User: A tyrosine in a loop of Modifier of suppressor tRNAs lies against the third heavy-chain loop of an antibody Fv.

The target sequence is: MYDVKRVIEICEEAYEKVEVVDMGNYTKIKTFYTKVCFFDEPCEMVCEYIVGVMESGIVVTRFKDKRMMVFKTIEEFSYWVGA

The starting Fv is: VH: EVQLQQSGAELVRAGSSVKMSCKASGYTFTDASMNWVKQRPGQGLEWIGYIFPFNDNIKYNEKFKGKTTLTVDKSSSTAYMQLRSLTSEDSAVYFCARLNIPTFIFGFDYWGQGTTLTVSS VL: DIQMTQTTSSLSASLGDRVTISCRASQDIEDWLNWYQQKPDGTVKLLIYYSTDLQSGVPSRFSGSGSGTDYSLTISNLEQEDIATYFCQQSDDVHRTFGGGTKLEIK

The predicted pose of the binder on its target:
Amino acid sequence: MYDVKRVIEICEEAYEKVEVVDMGNYTKIKTFYTKVCFFDEPCEMVCEYIVGVMESGIVVTRFKDKRMMVFKTIEEFSYWVGA
Amino acid sequence: EVQLQQSGAELVRAGSSVKMSCKASGYTFTDASMNWVKQRPGQGLEWIGYIFPFNDNIKYNEKFKGKTTLTVDKSSSTAYMQLRSLTSEDSAVYFCARLNIPTFIFGFDYWGQGTTLTVSS
Amino acid sequence: DIQMTQTTSSLSASLGDRVTISCRASQDIEDWLNWYQQKPDGTVKLLIYYSTDLQSGVPSRFSGSGSGTDYSLTISNLEQEDIATYFCQQSDDVHRTFGGGTKLEIK
Repeated sequence: MYDVKRVIEICEEAYEKVEVVDMGNYTKIKTFYTKVCFFDEPCEMVCEYIVGVMESGIVVTRFKDKRMMVFKTIEEFSYWVGA
Repeated sequence: EVQLQQSGAELVRAGSSVKMSCKASGYTFTDASMNWVKQRPGQGLEWIGYIFPFNDNIKYNEKFKGKTTLTVDKSSSTAYMQLRSLTSEDSAVYFCARLNIPTFIFGFDYWGQGTTLTVSS
Repeated sequence: DIQMTQTTSSLSASLGDRVTISCRASQDIEDWLNWYQQKPDGTVKLLIYYSTDLQSGVPSRFSGSGSGTDYSLTISNLEQEDIATYFCQQSDDVHRTFGGGTKLEIK
């Protein structure tokens, strides 16, 4: 059985900062990181996700893109985040 | 097709308790929270709380925390709300409404028909 | 608690009109704003979620707009079946709150 706490820990390990709002059956997660943009300048990136952990798996949508991803295991989620 | 079928109207005495039901069908019961909403005559809607059948997580609006108990029966896909120590202020229509994760709508996308509770002296 | 205000409690309009119903939040709710329709028989359905997204099966004459604290529901080409009370609701916080409702009548 998957735990939202473990999902949050994986995000905290992968991103410079995360902000989390627990909505009960889903969790709002903002991730913050820096990447190199055009002209070799650093850019601060904010990505917002909605994460649900349920019997069918870990369901993730990237906010505003409405792209849904379903991970059957926490290991699949961890790999996806690290890639 | 998703349906939320609520139990019938109740007429009860002040000081007693009532337990009403919301039977869900057409979706995976454990993938959605079941929310309860109160509507008094001529008034707006007031959120009571939710229960998430996946892990039995419950959250109450503080106004209802001493008044209300939310439970589920996963085997029958049924949510229950018990109201205790009834007064005339509890006379209202009560709705169940789902919030389903796989649809990513993040609103109450399906509502029951409502259960009318009348509390008499 | 995040308070939601619909200052117009009742509104009359003619068939074919364009109607706008307003909703204000006590703080920035980051577009986490839903609209519901309650028909005279008491049945409730979701119209708009996340401020602008149209629920499946809802006619395209319904649209949502706004940001921050100020949001609107617009009904273009008003039809008889649109007689209802309209509620906004925020889902920025786990403690969901509703506006007081706007009753729409056709004159």

How should I read what follows?

Expert: Every structure and every gain, loss or tie is a computational estimate, not a measurement. HC and LC mark the antibody's heavy and light chains, each numbered sequentially. Unprefixed residues, like that tyrosine, Tyr26, are the target's.

User: The first trial is HC F52K+L99R with LC V94A. HC Phe52 touches Asn25, HC Leu99 touches Tyr26 and hydrogen-bonds through its backbone to Asn25, and LC Val94 meets Met23. What happens?

Expert: This is predicted to destabilize the complex greatly, and no reliable pose emerges. Two positive charges beside the uncharged Asn25 and Tyr26 may be hard to accommodate.

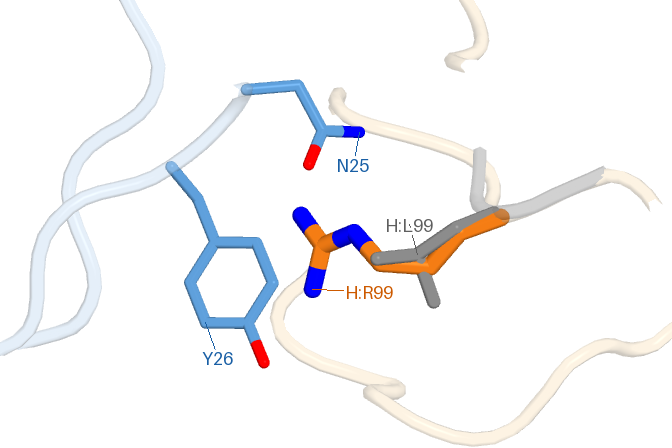
HC L99R near Asn25 and Tyr26, laid onto the earlier pose, with the old side chain gray, the new one orange and the target blue. Only one of the repeated predictions is pictured each time, with dashes for its possible hydrogen bonds; a bond that most other predictions lack is treated as absent in the text.

User: What about HC F54I with LC E30L+W32M? HC Phe54 covers Met1 and Val53 through Glu55, LC Glu30 pairs with Lys30, and LC Trp32 contacts Lys28, Ile50 and Phe63.

Expert: The prediction is a less stable complex, with the pose again uncertain. Giving up two broad rings and a salt bridge is a plausible cause.

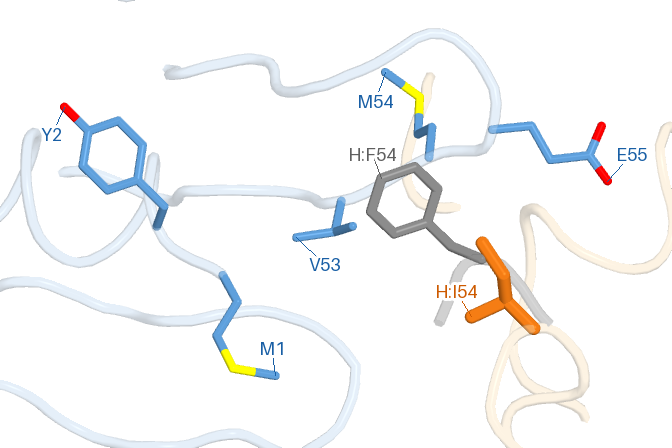
HC F54I with Met1, Tyr2, Val53, Met54 and Glu55.

User: And HC N57H with LC Y50W? HC Asn57 grazes Gly24, while LC Tyr50 rests on Phe63.

Expert: Predicted stability is essentially unchanged, so the start remains the working design. The histidine only brushes Asp22. The tryptophan keeps Phe63 and adds packing and a backbone hydrogen bond with Lys64, without evident net benefit.

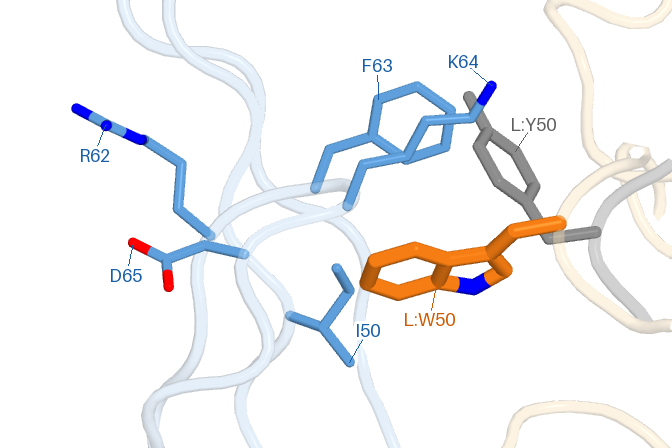
LC Y50W beside Phe63 and Lys64.

User: Next is HC F106L with LC S91E. HC Phe106 lies against Tyr26 and Ile50, and LC Ser91 hardly reaches Met23, Tyr26 and Lys28.

Expert: The pair is predicted to stabilize the complex greatly, giving a new working design. The leucine keeps both contacts. The glutamate packs against Met23 and Tyr26, hydrogen-bonds to Tyr26 and makes a backbone hydrogen bond with Lys28. Its reach probably helps, though the leucine may contribute too.

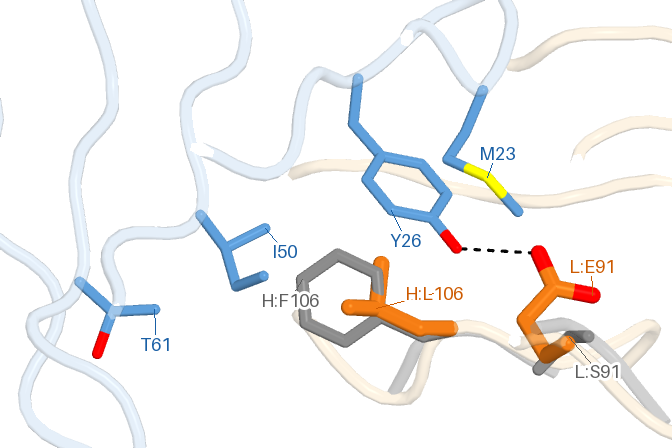
LC S91E and HC F106L around Met23, Tyr26, Ile50 and Thr61.

User: Suppose we make HC F54Y with LC E91S+V94P. HC Phe54 now touches Met54 and Glu55, LC Glu91 bonds to Tyr26, and LC Val94 meets Met23.

Expert: That is predicted to destabilize the complex. The tyrosine adds Met1 and Val53 and the proline adds Val21, but serine loses the hydrogen bonds. Since HC Leu106 is still present, this suggests the glutamate matters.

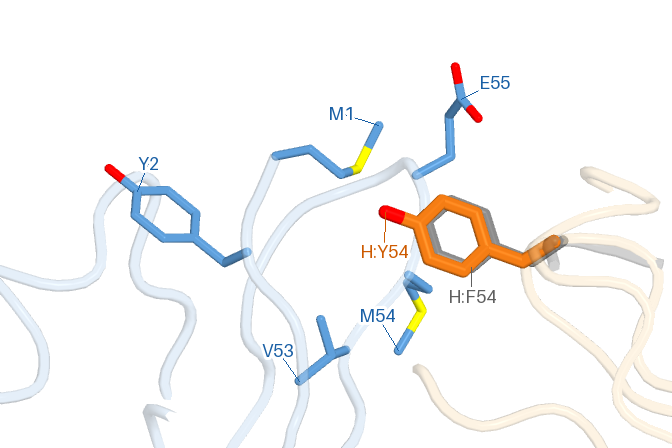
HC F54Y with Met1, Tyr2, Val53, Met54 and Glu55.

User: How does HC F52Y+F54Y+I101F fare? The two phenylalanines touch Asn25, Met54 and Glu55, and HC Ile101 contacts Asn25, Gly52 and Met54.

Expert: It is predicted to stabilize the complex, and all three substitutions carry forward. HC Tyr52 and HC Tyr54 hydrogen-bond to the backbones of Val53 and Tyr2, respectively. HC Phe101 spreads across Tyr26, Ile50 through Gly52, Met54 and Val59, a largely nonpolar surface that should suit a ring. Their separate shares are unknown.

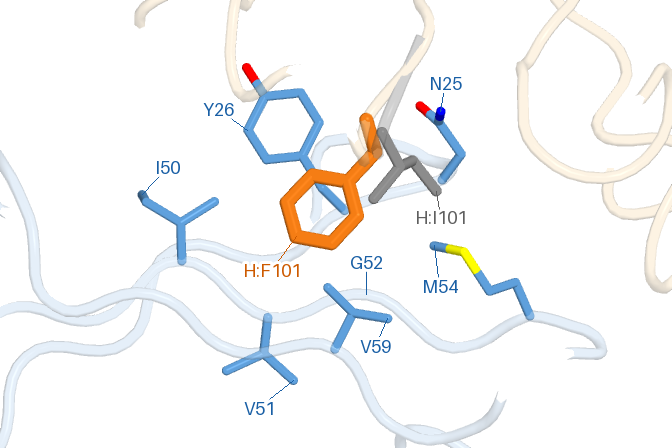
HC I101F among Tyr26, Ile50, Val51, Gly52, Met54 and Val59.

User: Consider HC Y54S+F104L with LC D53G. HC Tyr54 bonds to Tyr2, HC Phe104 covers Val59, Thr61 and Met68, and LC Asp53 pairs with Lys66.

Expert: Predicted stability falls. Serine and glycine make no lasting contact, and leucine just skims Met68 and Val70. The smaller residues seem unable to span these gaps.

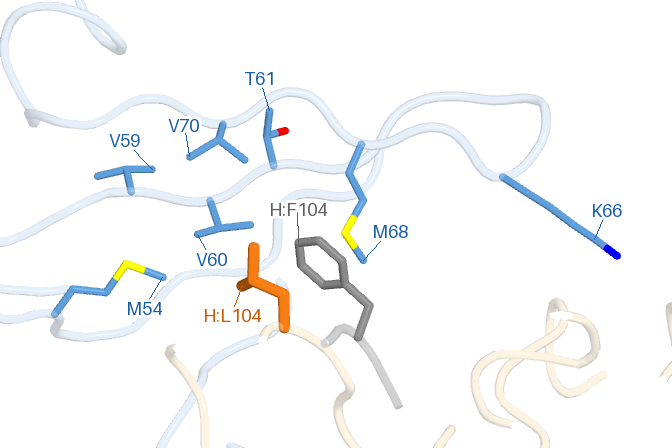
HC F104L near Val59, Thr61, Met68 and Val70.

User: What of HC L99P with LC Y50Q+D93I? HC Leu99 holds Asn25 and Tyr26, LC Tyr50 touches Phe63 and Lys64, and LC Asp93 grazes Met23.

Expert: A large destabilization is predicted. Glutamine bonds to the Phe63 backbone and isoleucine makes only light contact. Proline, which has no backbone NH, loses the Asn25 hydrogen bond and the Tyr26 packing, perhaps the main cost.

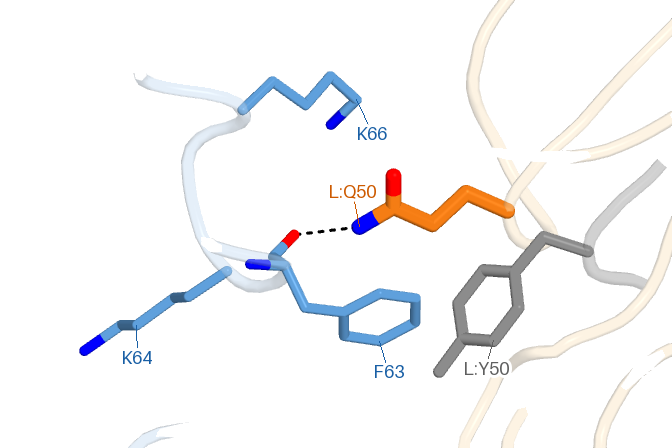
LC Y50Q with Phe63, Lys64 and Lys66.

User: Take LC Y50L+E91D+V94I. The outgoing tyrosine contacts Phe63 and Lys64, the glutamate Met23, Tyr26 and Lys28, and the valine Met23.

Expert: These are predicted to destabilize the complex. Isoleucine gains Asp22, but leucine loses Lys64, and aspartate keeps only the backbone bond with Lys28. It has glutamate's charge yet appears too short to engage Tyr26.

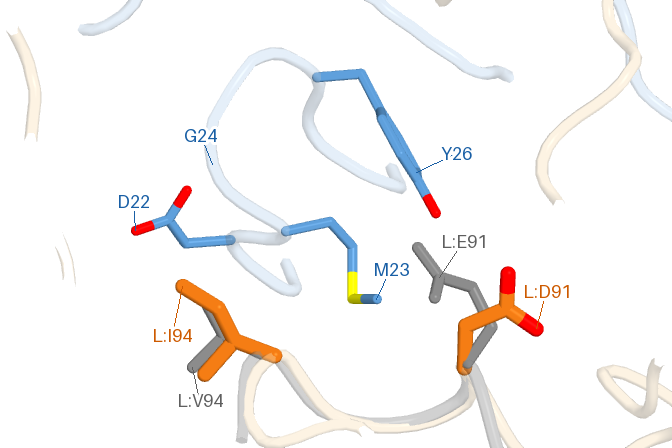
LC E91D+V94I with Asp22, Met23, Gly24 and Tyr26.

User: And LC E91V+V94I, replacing that same Tyr26-bound glutamate and the valine on Met23?

Expert: Again the modelled complex is less stable. Isoleucine stays on Met23, while valine has little contact and no side-chain hydrogen-bonding group. Serine, aspartate and valine all miss the Tyr26 bond, which points to a need for length and polarity, although none is tested alone.

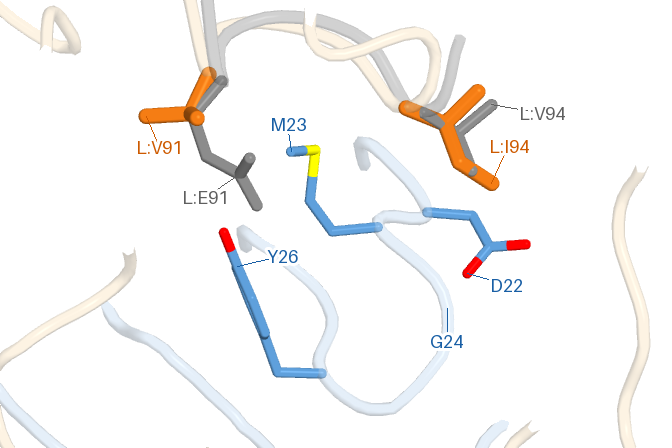
LC E91V+V94I with Asp22, Met23, Gly24 and Tyr26.

User: Now HC F101D with LC D93G. HC Phe101 covers the patch around Ile50 and Val59, and LC Asp93 skims Met23.

Expert: The pair is predicted to destabilize the complex severely, leaving no dependable pose. A carboxylate on that nonpolar patch would probably shed water with little in return.

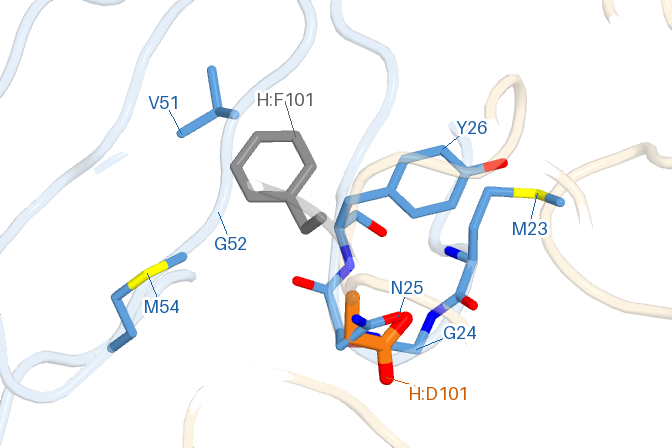
HC F101D laid onto the earlier pose, near Tyr26, Val51, Gly52 and Met54.

User: What follows from LC E30Y+Y50I? The glutamate pairs with Lys30, and the tyrosine lies on Phe63 and Lys64.

Expert: The complex loses predicted stability. LC Tyr30 packs against Lys30 without a salt bridge, and isoleucine has no persistent contact. HC Tyr52 and HC Tyr54 also lose their bonds to the target backbone, so the cost may extend across the interface.

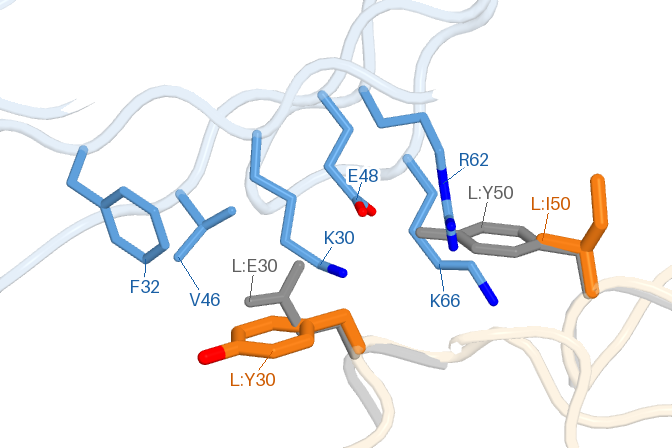
LC E30Y+Y50I, with the old binder laid onto the new pose, near Lys30, Glu48, Arg62 and Lys66.

User: Then there is HC Y50T with LC Y50E. The HC tyrosine touches Gly24, and the LC tyrosine Phe63 and Lys64.

Expert: Together they are predicted to stabilize the complex and join the working design. Threonine scarcely touches the target, but HC Asn57 now hydrogen-bonds to Asp22 and the Gly24 backbone, perhaps because it has more room. Glutamate keeps both contacts, and its charge may suit nearby Lys64 and Lys66.

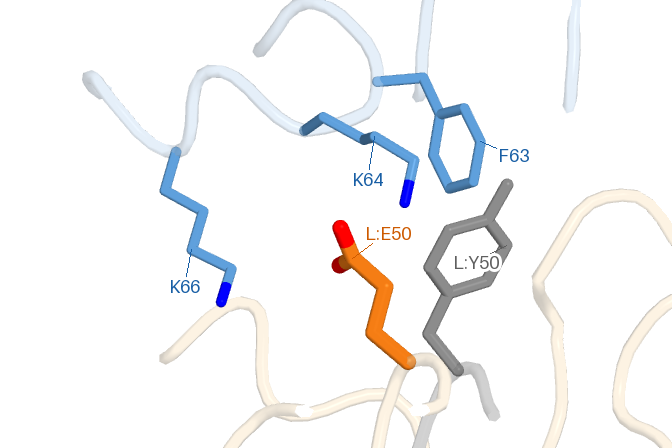
LC Y50E with Phe63, Lys64 and Lys66.

User: How about HC Y52S with LC D53S? HC Tyr52 touches Gly24 and Asn25 and bonds to Val53, while LC Asp53 pairs with Lys66.

Expert: Destabilization is the prediction. HC Ser52 retains only Asn25, and LC Ser53 has no stable partner. Serine's hydroxyl apparently replaces neither tyrosine's reach nor aspartate's charge.

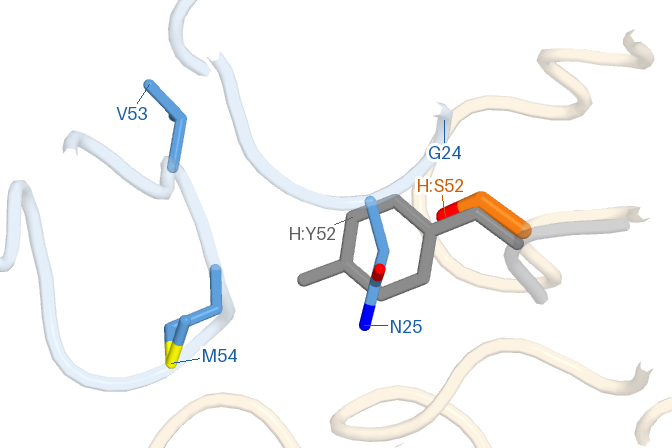
HC Y52S with Gly24, Asn25, Val53 and Met54.

User: And HC F104R with LC E30L? HC Phe104 contacts Val59, Thr61, Lys66 and Met68. LC Glu30 pairs with Lys30 but sits near the like-charged Glu48.

Expert: This is predicted to destabilize the complex markedly. Arginine keeps only Thr61 and Met68, and leucine gives up the salt bridge. A positive charge may be unwelcome on a mostly nonpolar patch bordered by Lys66.

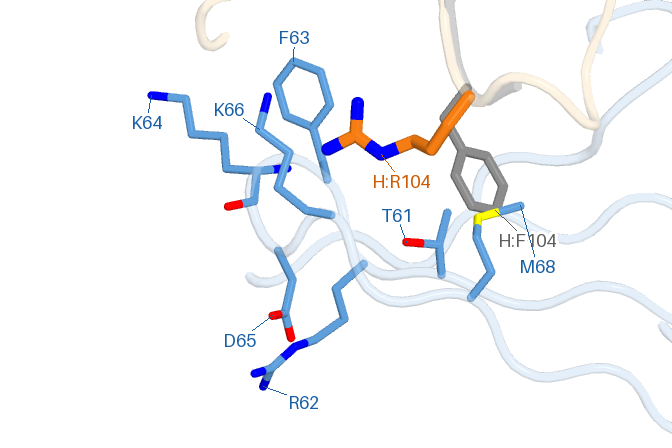
HC F104R near Thr61, Lys66 and Met68.

User: Which design comes out best overall?

Expert: The one carrying HC Y50T+F52Y+F54Y+I101F+F106L and LC Y50E+S91E. Its modelled interface is confident, and it is predicted to form a much more stable complex than the start.

Its sequence is: VH: EVQLQQSGAELVRAGSSVKMSCKASGYTFTDASMNWVKQRPGQGLEWIGTIYPYNDNIKYNEKFKGKTTLTVDKSSSTAYMQLRSLTSEDSAVYFCARLNFPTFILGFDYWGQGTTLTVSS VL: DIQMTQTTSSLSASLGDRVTISCRASQDIEDWLNWYQQKPDGTVKLLIYESTDLQSGVPSRFSGSGSGTDYSLTISNLEQEDIATYFCQQEDDVHRTFGGGTKLEIK

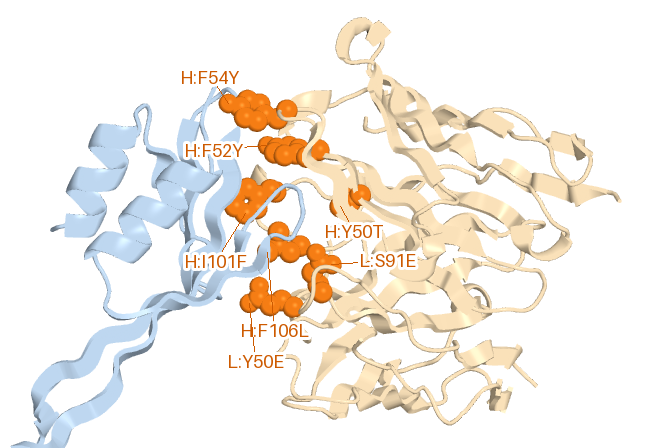
The whole final complex, with the target pale blue, the binder pale orange and side chains that differ from the start as orange spheres.

User: So what does this target want from a binder?

Expert: With the caveat that substitutions always come in groups, the predictions favor surrounding Tyr26 with leucines at HC 99 and 106 and a hydrogen-bonding glutamate at LC 91. They favor aromatic rings at HC 101, HC 104 and LC 32 over the surface formed by Ile50, Met54, Val59, Phe63 and Met68, and tyrosines at HC 52 and 54 that reach the target backbone.

Around that core, they favor acids at LC 30, 31, 53 and 92, paired with Lys30, Lys64, Lys66 and Lys28, respectively, and glutamate at LC 50 together with a small threonine at HC 50. They disfavor charges at HC 99, 101 and 104, proline at HC 99, shorter residues at LC 91, and trading away the rings or salt bridges.